The starting design is a 76-residue minibinder that lays two helices against the bacterial chemotaxis protein CheW. Helix 1 runs from CheW's P45 and C-terminal tail, past V41, to the strand carrying V58. Helix 2 and a later loop cover CheW's T39 to L43, while the binder's S22 and N26 hydrogen-bond to CheW's N53.

Target sequence: MSAPTTSRTTQLATFWLDGDLYGVEVAHVQEVLRAQKLTRVPLAPPAVAGLINLRGQVVTAIELRERLGRPARPAGADSVVIVVRMHGEAVSFLVDGIADVVHVDAVDFEQPPDTLDGRARELIRGAYKLDGRLLLALDVARAVAA

Starting binder sequence: QLMSVLEFVALLARVLSRFYRSPEANEEIERQIEEVFRILDPEGSGKIEFSEENLERGLRSENAFVRELFRELRRQ

Predicted starting complex, target first:
Amino acid sequence: MSAPTTSRTTQLATFWLDGDLYGVEVAHVQEVLRAQKLTRVPLAPPAVAGLINLRGQVVTAIELRERLGRPARPAGADSVVIVVRMHGEAVSFLVDGIADVVHVDAVDFEQPPDTLDGRARELIRGAYKLDGRLLLALDVARAVAA
Amino acid sequence: QLMSVLEFVALLARVLSRFYRSPEANEEIERQIEEVFRILDPEGSGKIEFSEENLERGLRSENAFVRELFRELRRQ
Repeated sequence: MSAPTTSRTTQLATFWLDGDLYGVEVAHVQEVLRAQKLTRVPLAPPAVAGLINLRGQVVTAIELRERLGRPARPAGADSVVIVVRMHGEAVSFLVDGIADVVHVDAVDFEQPPDTLDGRARELIRGAYKLDGRLLLALDVARAVAA
Repeated sequence: QLMSVLEFVALLARVLSRFYRSPEANEEIERQIEEVFRILDPEGSGKIEFSEENLERGLRSENAFVRELFRELRRQ
């Protein structure tokens, strides 16, 4: 007999980018860190902020503001690093700051807002309506792809 | 071109992780990256070229990291 799926409710690790709330599934999050030293990679695309050496594991750092086509962070503002793991590979995202872990229900899921531009729309799986705002669910696999 | 720059950066990170297991290796990692890009952009043009000449130069490097990176690159 099939049981009711508990996967209809999901925990998202949420974070801020340019005043908007985004999330990734907690199951994909390896760790959250304060700003890290970046090693520059010459000629990398603008969304590649560089490489981070995490205790001997070197991972690519993606500047999510740039990846989503958002304006750069104000001068002097620090970023937070969210390390995600997909299919045995680790990648990091630079975000403005962390927010709460949010339980979301599939019934509240919607398609991406029509106001997103093409770049952002391709990277957002959809949105969850929360009290007073939208939570934009990031497609991690697409966010790390070229 | 054989691969995108983003794909190359991912490959670079993977090979660096095999060679450098210390959080204190950042300066050495930076030097290695500079060496790789001297091979891939020898004229400072601002463009990466995966030419056969550049690939052969990397494969013949006396630097073990560079040789391994270019072996992996050729497999792509």

All structures here are computed, and every verdict on binding comes from scoring their interfaces, not from measurement. Substitutions are always in the binder, and each variant is built on and compared with the reference, the best design so far.

## Positions 21 and 26

Binder R21 grazes CheW's R55 and G56, and N26 hydrogen-bonds to CheW's N53. What do R21N and N26Y do together?

Prediction: The variant scores below the reference. N21 stays peripheral, while Y26 lies against CheW's K37 and N53 and bonds to the N53 backbone. The ring may be a poor replacement for a compact amide, though losing the arginine could also matter.

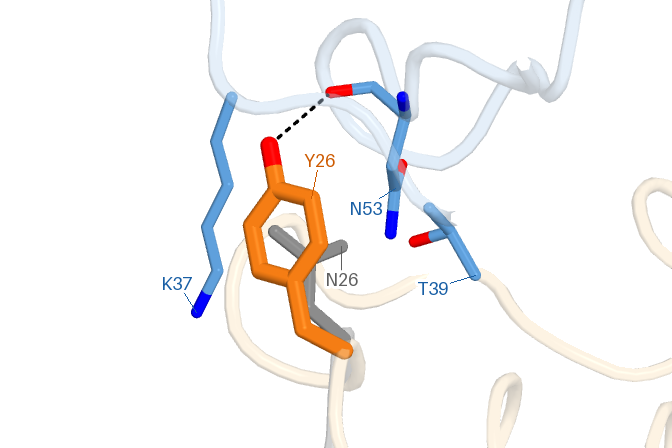
N26Y near CheW's K37, T39 and N53, with the old side chain gray, the new one orange and target residues blue. Here and below, any dashes link polar atoms that lie close in one sampled model; a bond that most other predictions lack is treated as absent in the text.

## Position 13

A13, in helix 1, rests on CheW's V58. How does A13Q fare?

Prediction: It is predicted to destabilize the complex greatly. Q13 reaches CheW's V58 and V59 and hydrogen-bonds to T60, but binder V9 loses CheW's V41. The longer side chain probably disturbs how the helix sits, outweighing the new bonds.

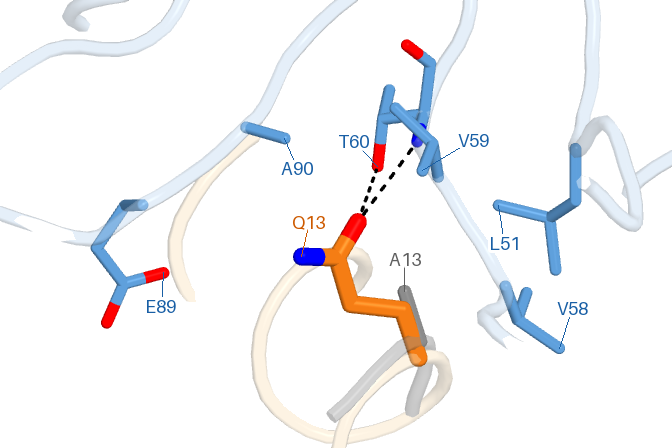
A13Q among CheW's L51, V58, V59, T60, E89 and A90.

## Position 37

F37, in helix 2, covers CheW's V41 and P42. What follows from F37I?

Prediction: The variant scores above the reference and replaces it. I37 meets CheW's P42 and L43, and binder I33 now reaches CheW's V41. A smaller, branched hydrophobe seems to let the helix fit this nonpolar loop better.

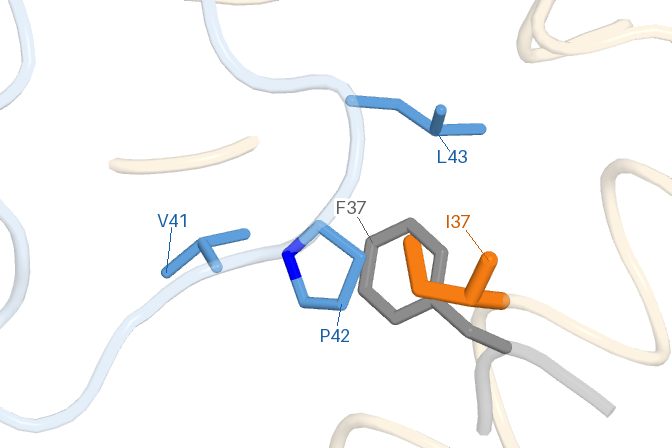
F37I beside CheW's V41, P42 and L43.

## Positions 23 and 47

In the reference, loop residue P23 skims CheW's N53, R55 and G56, and K47 brushes CheW's L43. Do P23E and K47A matter?

Prediction: The variant scores level with the reference and is not kept. E23 leans on CheW's R55 without a salt bridge, and A47 remains marginal. Both positions probably lie too far out to contribute much.

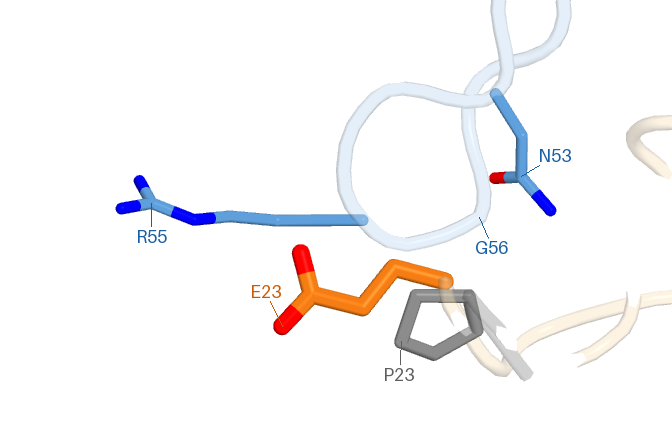
P23E near CheW's N53, R55 and G56.

## Positions 25 and 47

Binder A25 and K47 only just reach CheW's N53 and L43, respectively. What about A25V with K47M?

Prediction: The pair is predicted to destabilize the complex. Neither new side chain makes more than a glancing contact, and binder R14 leaves CheW's E89. The extra nonpolar surface appears to go unused, but the contacts offer no clear cause.

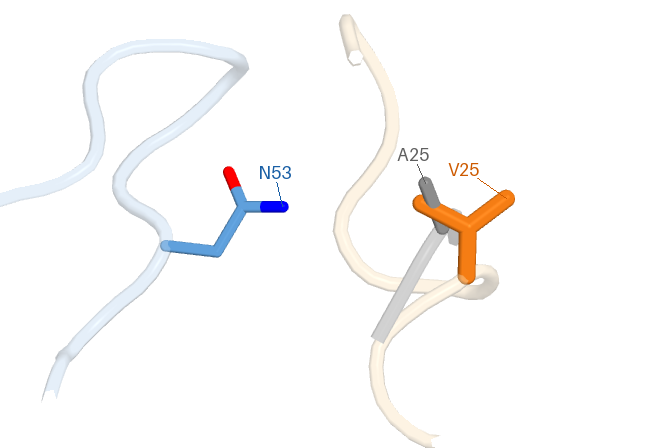
A25V next to CheW's N53.

## Positions 30 and 37

In helix 2, E30 lies against CheW's T39, and I37 against P42 and L43. How do E30M and I37L compare?

Prediction: This variant falls below the reference. M30 still meets CheW's T39, but L37 retains only P42. Leucine branches farther from the backbone than isoleucine and may fit less well, although E30M could share the blame.

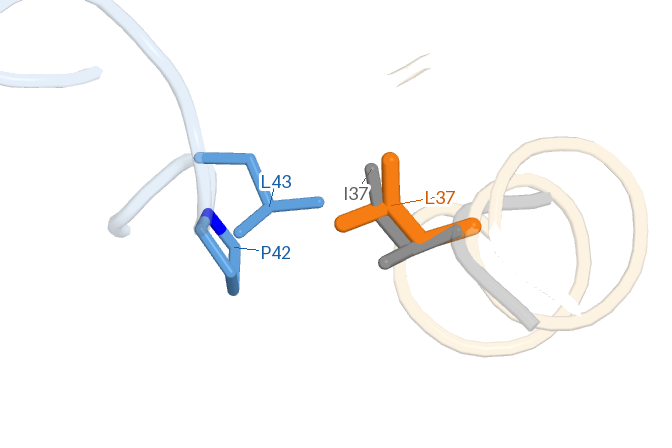
I37L beside CheW's P42 and L43.

## Positions 9 and 26

Binder V9 nestles against CheW's V41 and T60, and N26 bonds to CheW's N53. What happens with V9A and N26S?

Prediction: The variant scores far below the reference, and its placement on CheW is too uncertain to read contacts from. Shortening both side chains may weaken a hydrophobic anchor and a polar one at once.

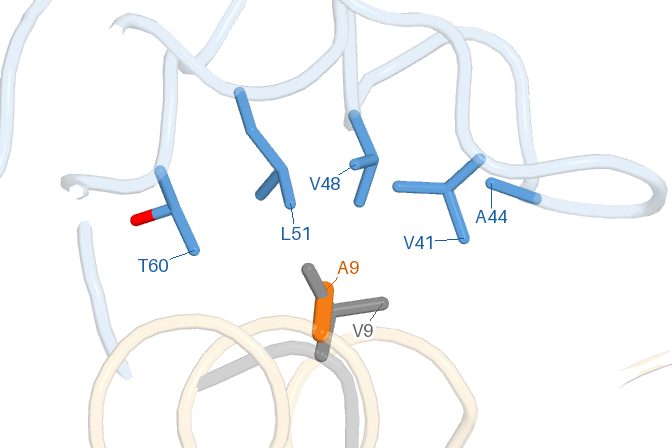
V9A with CheW's V41, A44, V48, L51 and T60.

## Positions 37 and 41

Binder I37 touches CheW's P42 and L43, and D41, in the following loop, also touches L43. What does I37L do alongside D41M?

Prediction: A large destabilization is predicted. M41 keeps contact with CheW's L43, but both L37 and binder I48 lose it. Uncovering that leucine is a plausible cost, which cannot be assigned to either substitution alone.

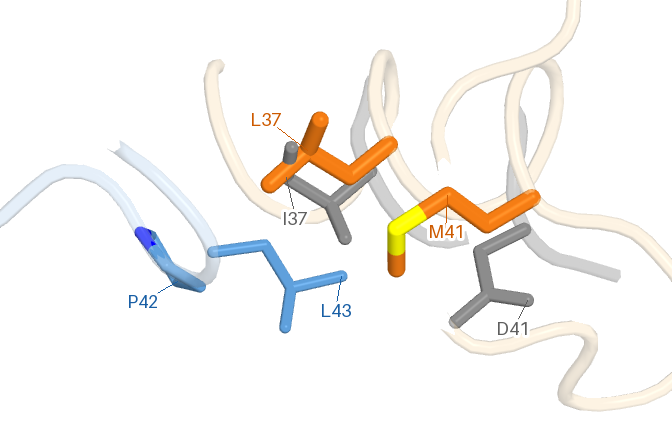
I37L and D41M around CheW's P42 and L43.

## Position 6

L6, early in helix 1, sits against CheW's terminal A145 and A146. What is the effect of L6Y?

Prediction: The score is essentially unchanged, and the reference stays. Y6 keeps those contacts and spreads over CheW's P45, A47, V48, I62 and R67. The site apparently has room for a ring, but the wider contact brings no predicted gain.

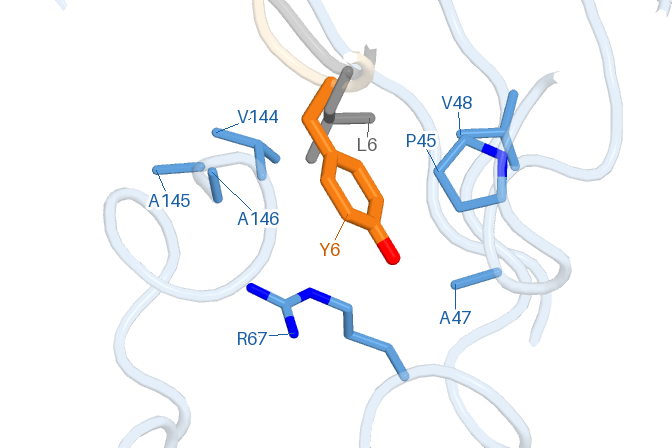
L6Y among CheW's P45, A47, V48, R67, V144, A145 and A146.

## Positions 12 and 16

Along helix 1, L12 contacts CheW's V41 and L16 contacts V58. How do L12I and L16M fare?

Prediction: They put the variant far below the reference. M16 stays on CheW's V58, but I12 loses V41 and merely grazes L51. Isoleucine may lack the reach needed here, and it favors helices less than leucine does, though L16M may contribute too.

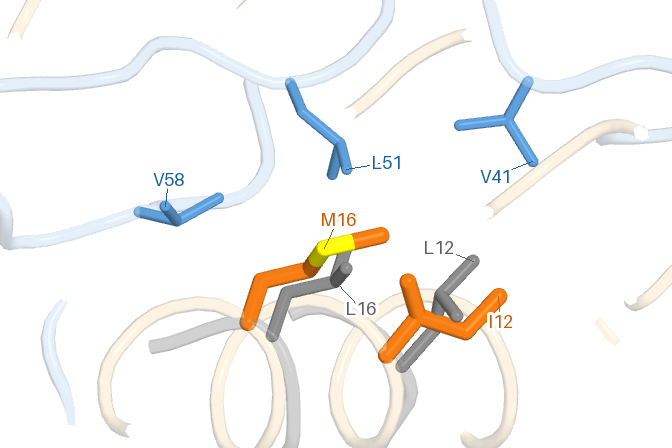
L12I and L16M with CheW's V41, L51 and V58.

## Positions 23 and 30

Binder P23 lightly touches CheW's N53, R55 and G56, while E30 rests on CheW's T39. What comes of P23A with E30D?

Prediction: The variant scores below the reference. A23 is as marginal as the proline, D30 only skims CheW's T39 and R40, and binder R14 loses CheW's E89. Aspartate may be too short to cover T39.

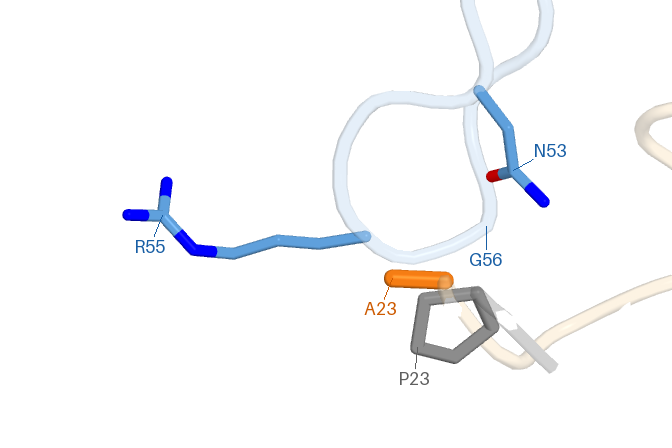
P23A near CheW's N53, R55 and G56.

## Positions 4 and 14

Binder S4 brushes CheW's A146, and R14, in helix 1, lies against CheW's E89. What do S4A and R14Q change?

Prediction: Together they are predicted to destabilize the complex. A4 has no lasting contact, and Q14 hydrogen-bonds to CheW's E89. A neutral amide may serve that carboxylate less well than a positive charge.

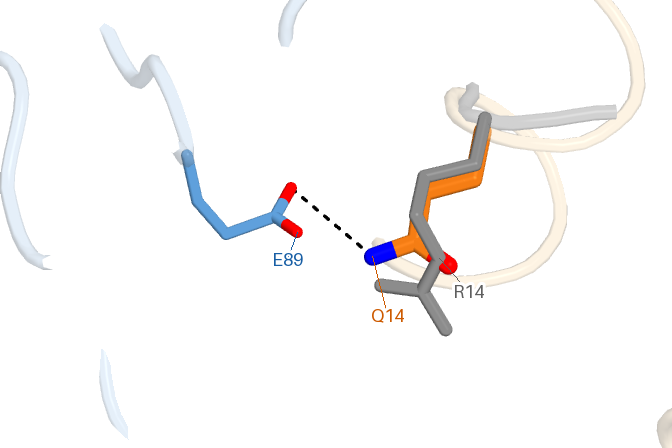
R14Q facing CheW's E89.

## Positions 17 and 26

Binder S17 hydrogen-bonds to the backbone of CheW's V58, and N26 to CheW's N53. How does the complex respond to S17W and N26H?

Prediction: The variant scores far below the reference, with no reliable binding arrangement. Rings replace small polar groups at both sites, so crowding and lost hydrogen bonds are plausible causes.

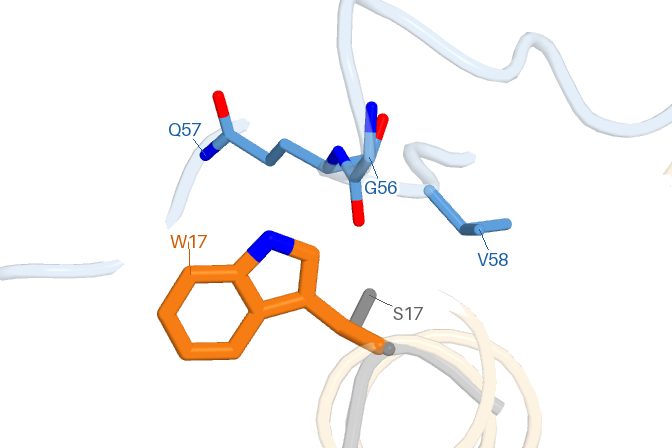
S17W with CheW's G56, Q57 and V58.

## Positions 6 and 33

Binder L6 meets CheW's A145 and A146, and I33, in helix 2, meets CheW's V41. What about L6M with I33V?

Prediction: The pair is predicted to stabilize the complex, and this variant becomes the reference. M6 lies between CheW's P45 and A146, and V33 keeps V41, although binder R14 loses CheW's E89. Flexible methionine may settle better near the tail, or the smaller valine may ease the fit of helix 2.

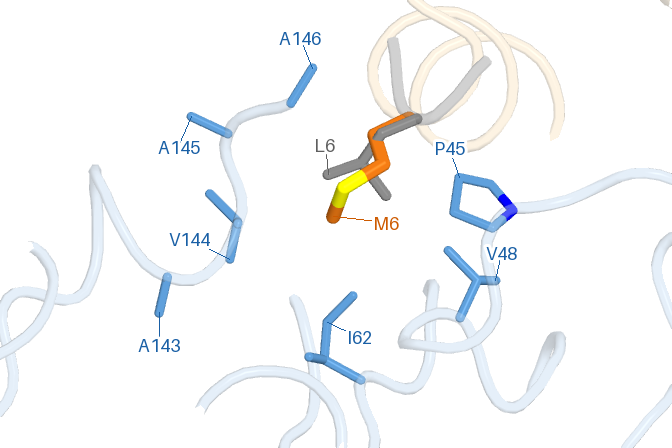
L6M among CheW's P45, V48, I62 and A143 to A146.

## Positions 12 and 17

Binder L12 now only grazes CheW's V41 and L51, while S17 bonds to the V58 backbone. What do L12M and S17N do?

Prediction: The variant scores above the reference and is carried forward. M12 sits against CheW's V41, and N17 keeps the backbone bond while resting on Q57 and V58. Binder E7 gains CheW's A146, while binder V9 and A13 lose CheW's T60 and V59, respectively. Both new side chains reach a little farther with similar chemistry, and either could explain the gain.

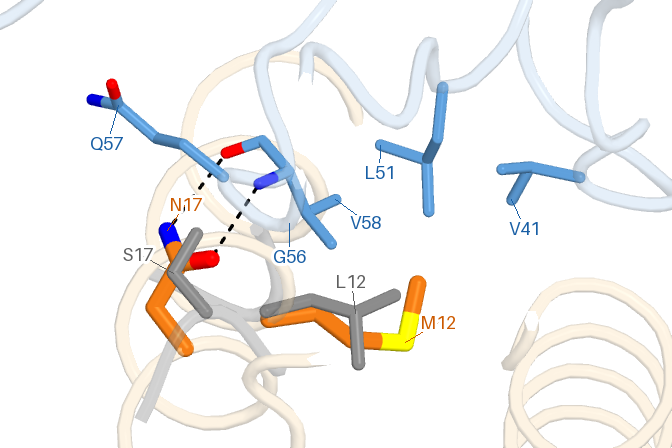
L12M and S17N with CheW's V41, L51, G56, Q57 and V58.

## Positions 9 and 13

Binder V9 now touches CheW's V41 and V48, and A13 touches V58. How do V9F and A13V compare?

Prediction: They score below the reference. F9 spans CheW's V41, L43, A44 and P45, and V13 stays on V58. Binder M6 gains CheW's P45 and A146, but binder V5, E7 and M12 lose CheW's A44, A146 and V41, respectively. The added bulk probably shifts helix 1.

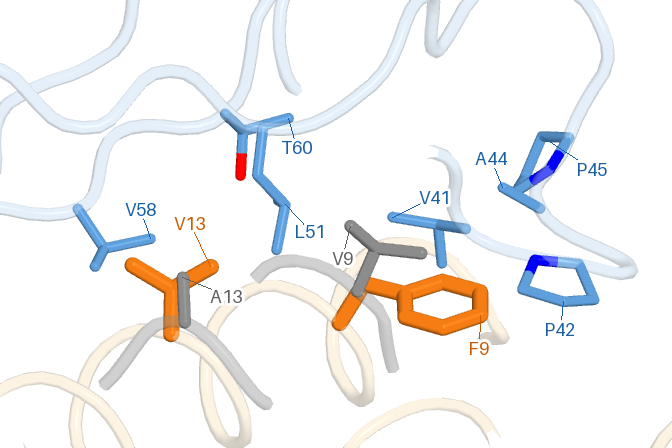
V9F and A13V with CheW's V41, P42, A44, P45, L51, V58 and T60.

## Positions 7 and 33

Binder E7 lies against CheW's A146, and V33 against V41. What follows from E7F and V33W?

Prediction: The complex is predicted to be strongly destabilized. F7 finds no stable partner, while W33 covers CheW's V41 and P42 and bonds to the P42 backbone. Despite new peripheral contacts, binder V9 and M12 both lose CheW's V41, and V9 also loses V48. The indole may be displacing helix 1 from that patch.

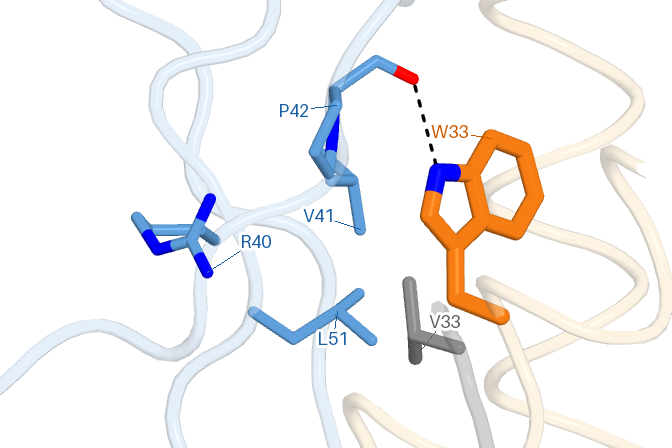
V33W beside CheW's R40, V41, P42 and L51.

## Positions 17 and 21

Binder N17 rests on CheW's Q57 and V58 and bonds to the V58 backbone, while R21 skims R55 and G56. What happens with N17F and R21S?

Prediction: The variant scores below the reference. F17 lies on CheW's G56 and Q57, S21 just reaches G56, and binder A13 regains CheW's V59. Phenylalanine's side chain cannot make the backbone hydrogen bond, a likely part of the cost.

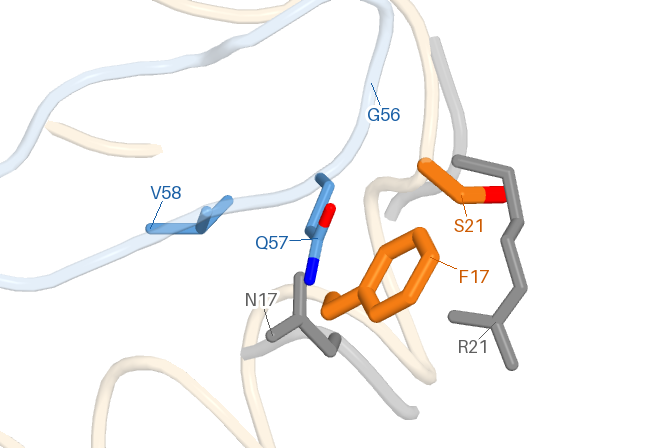
N17F and R21S near CheW's G56, Q57 and V58.

## Positions 37 and 48

Binder I37 contacts CheW's P42 and L43, and loop residue I48 also contacts L43. What do I37R and I48E bring?

Prediction: The score drops far below the reference. E48 forms a salt bridge with CheW's R40 and touches P42 and L43, but R37, still on P42, puts its positive charge near that same arginine. Binder F8 gains CheW's P42 and L43, while binder M12 and V33 lose CheW's V41. Repulsion and rearranged nonpolar contacts probably outweigh the salt bridge.

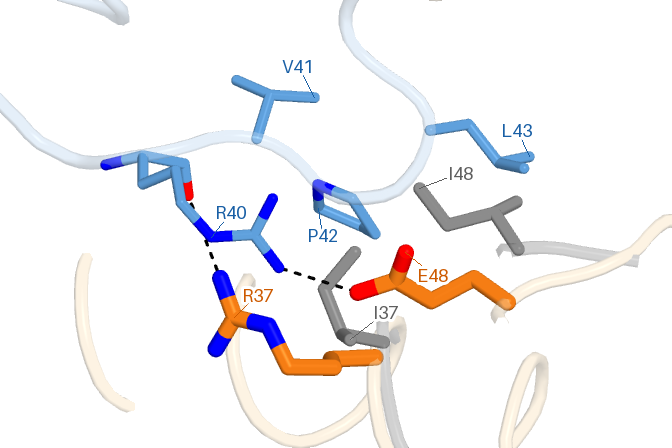
I37R and I48E with CheW's R40, V41, P42 and L43, the old binder overlaid on the new pose.

## What CheW asks of a binder

The best design carries L6M, L12M, S17N, I33V and F37I. It scores far above the start, and its interface is predicted with confidence.

Final binder sequence: QLMSVMEFVALMARVLNRFYRSPEANEEIERQVEEVIRILDPEGSGKIEFSEENLERGLRSENAFVRELFRELRRQ

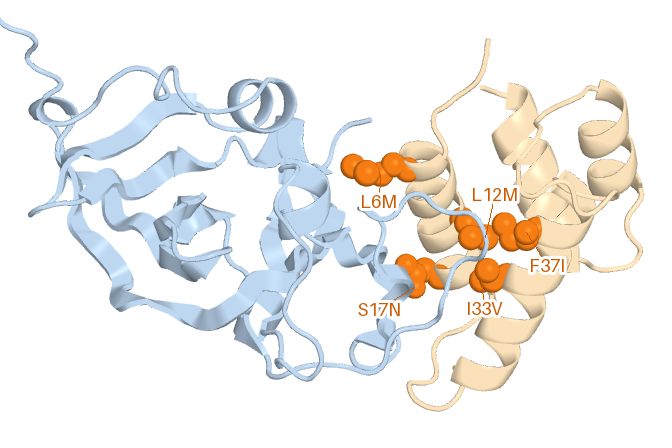
The whole final complex, with CheW pale blue, the binder pale orange and side chains that differ from the start as orange spheres.

The predictions favor modestly sized nonpolar side chains around CheW's V41, P42 and L43: binder V9, M12 and V33 on V41, I37 on P42 and L43, and I48 on L43. Binder A13 and L16 cover CheW's V58, with position 13 best left small. Position 6 is more tolerant, and in the final model its methionine meets CheW's V48, R67 and V144.

The favored polar anchors are binder N17 on the backbone of CheW's V58, N26 and the S22 backbone on CheW's N53, and R14, which forms a salt bridge with CheW's E89 in the final model. Binder E30 is worth keeping against CheW's T39.

The predictions argue against rings at binder positions 9, 17, 26 and 33, leucine or arginine at 37, and isoleucine at 12, though all were tried only in pairs. Above all, they disfavor new contacts that cost the binder its hold on CheW's V41 or L43.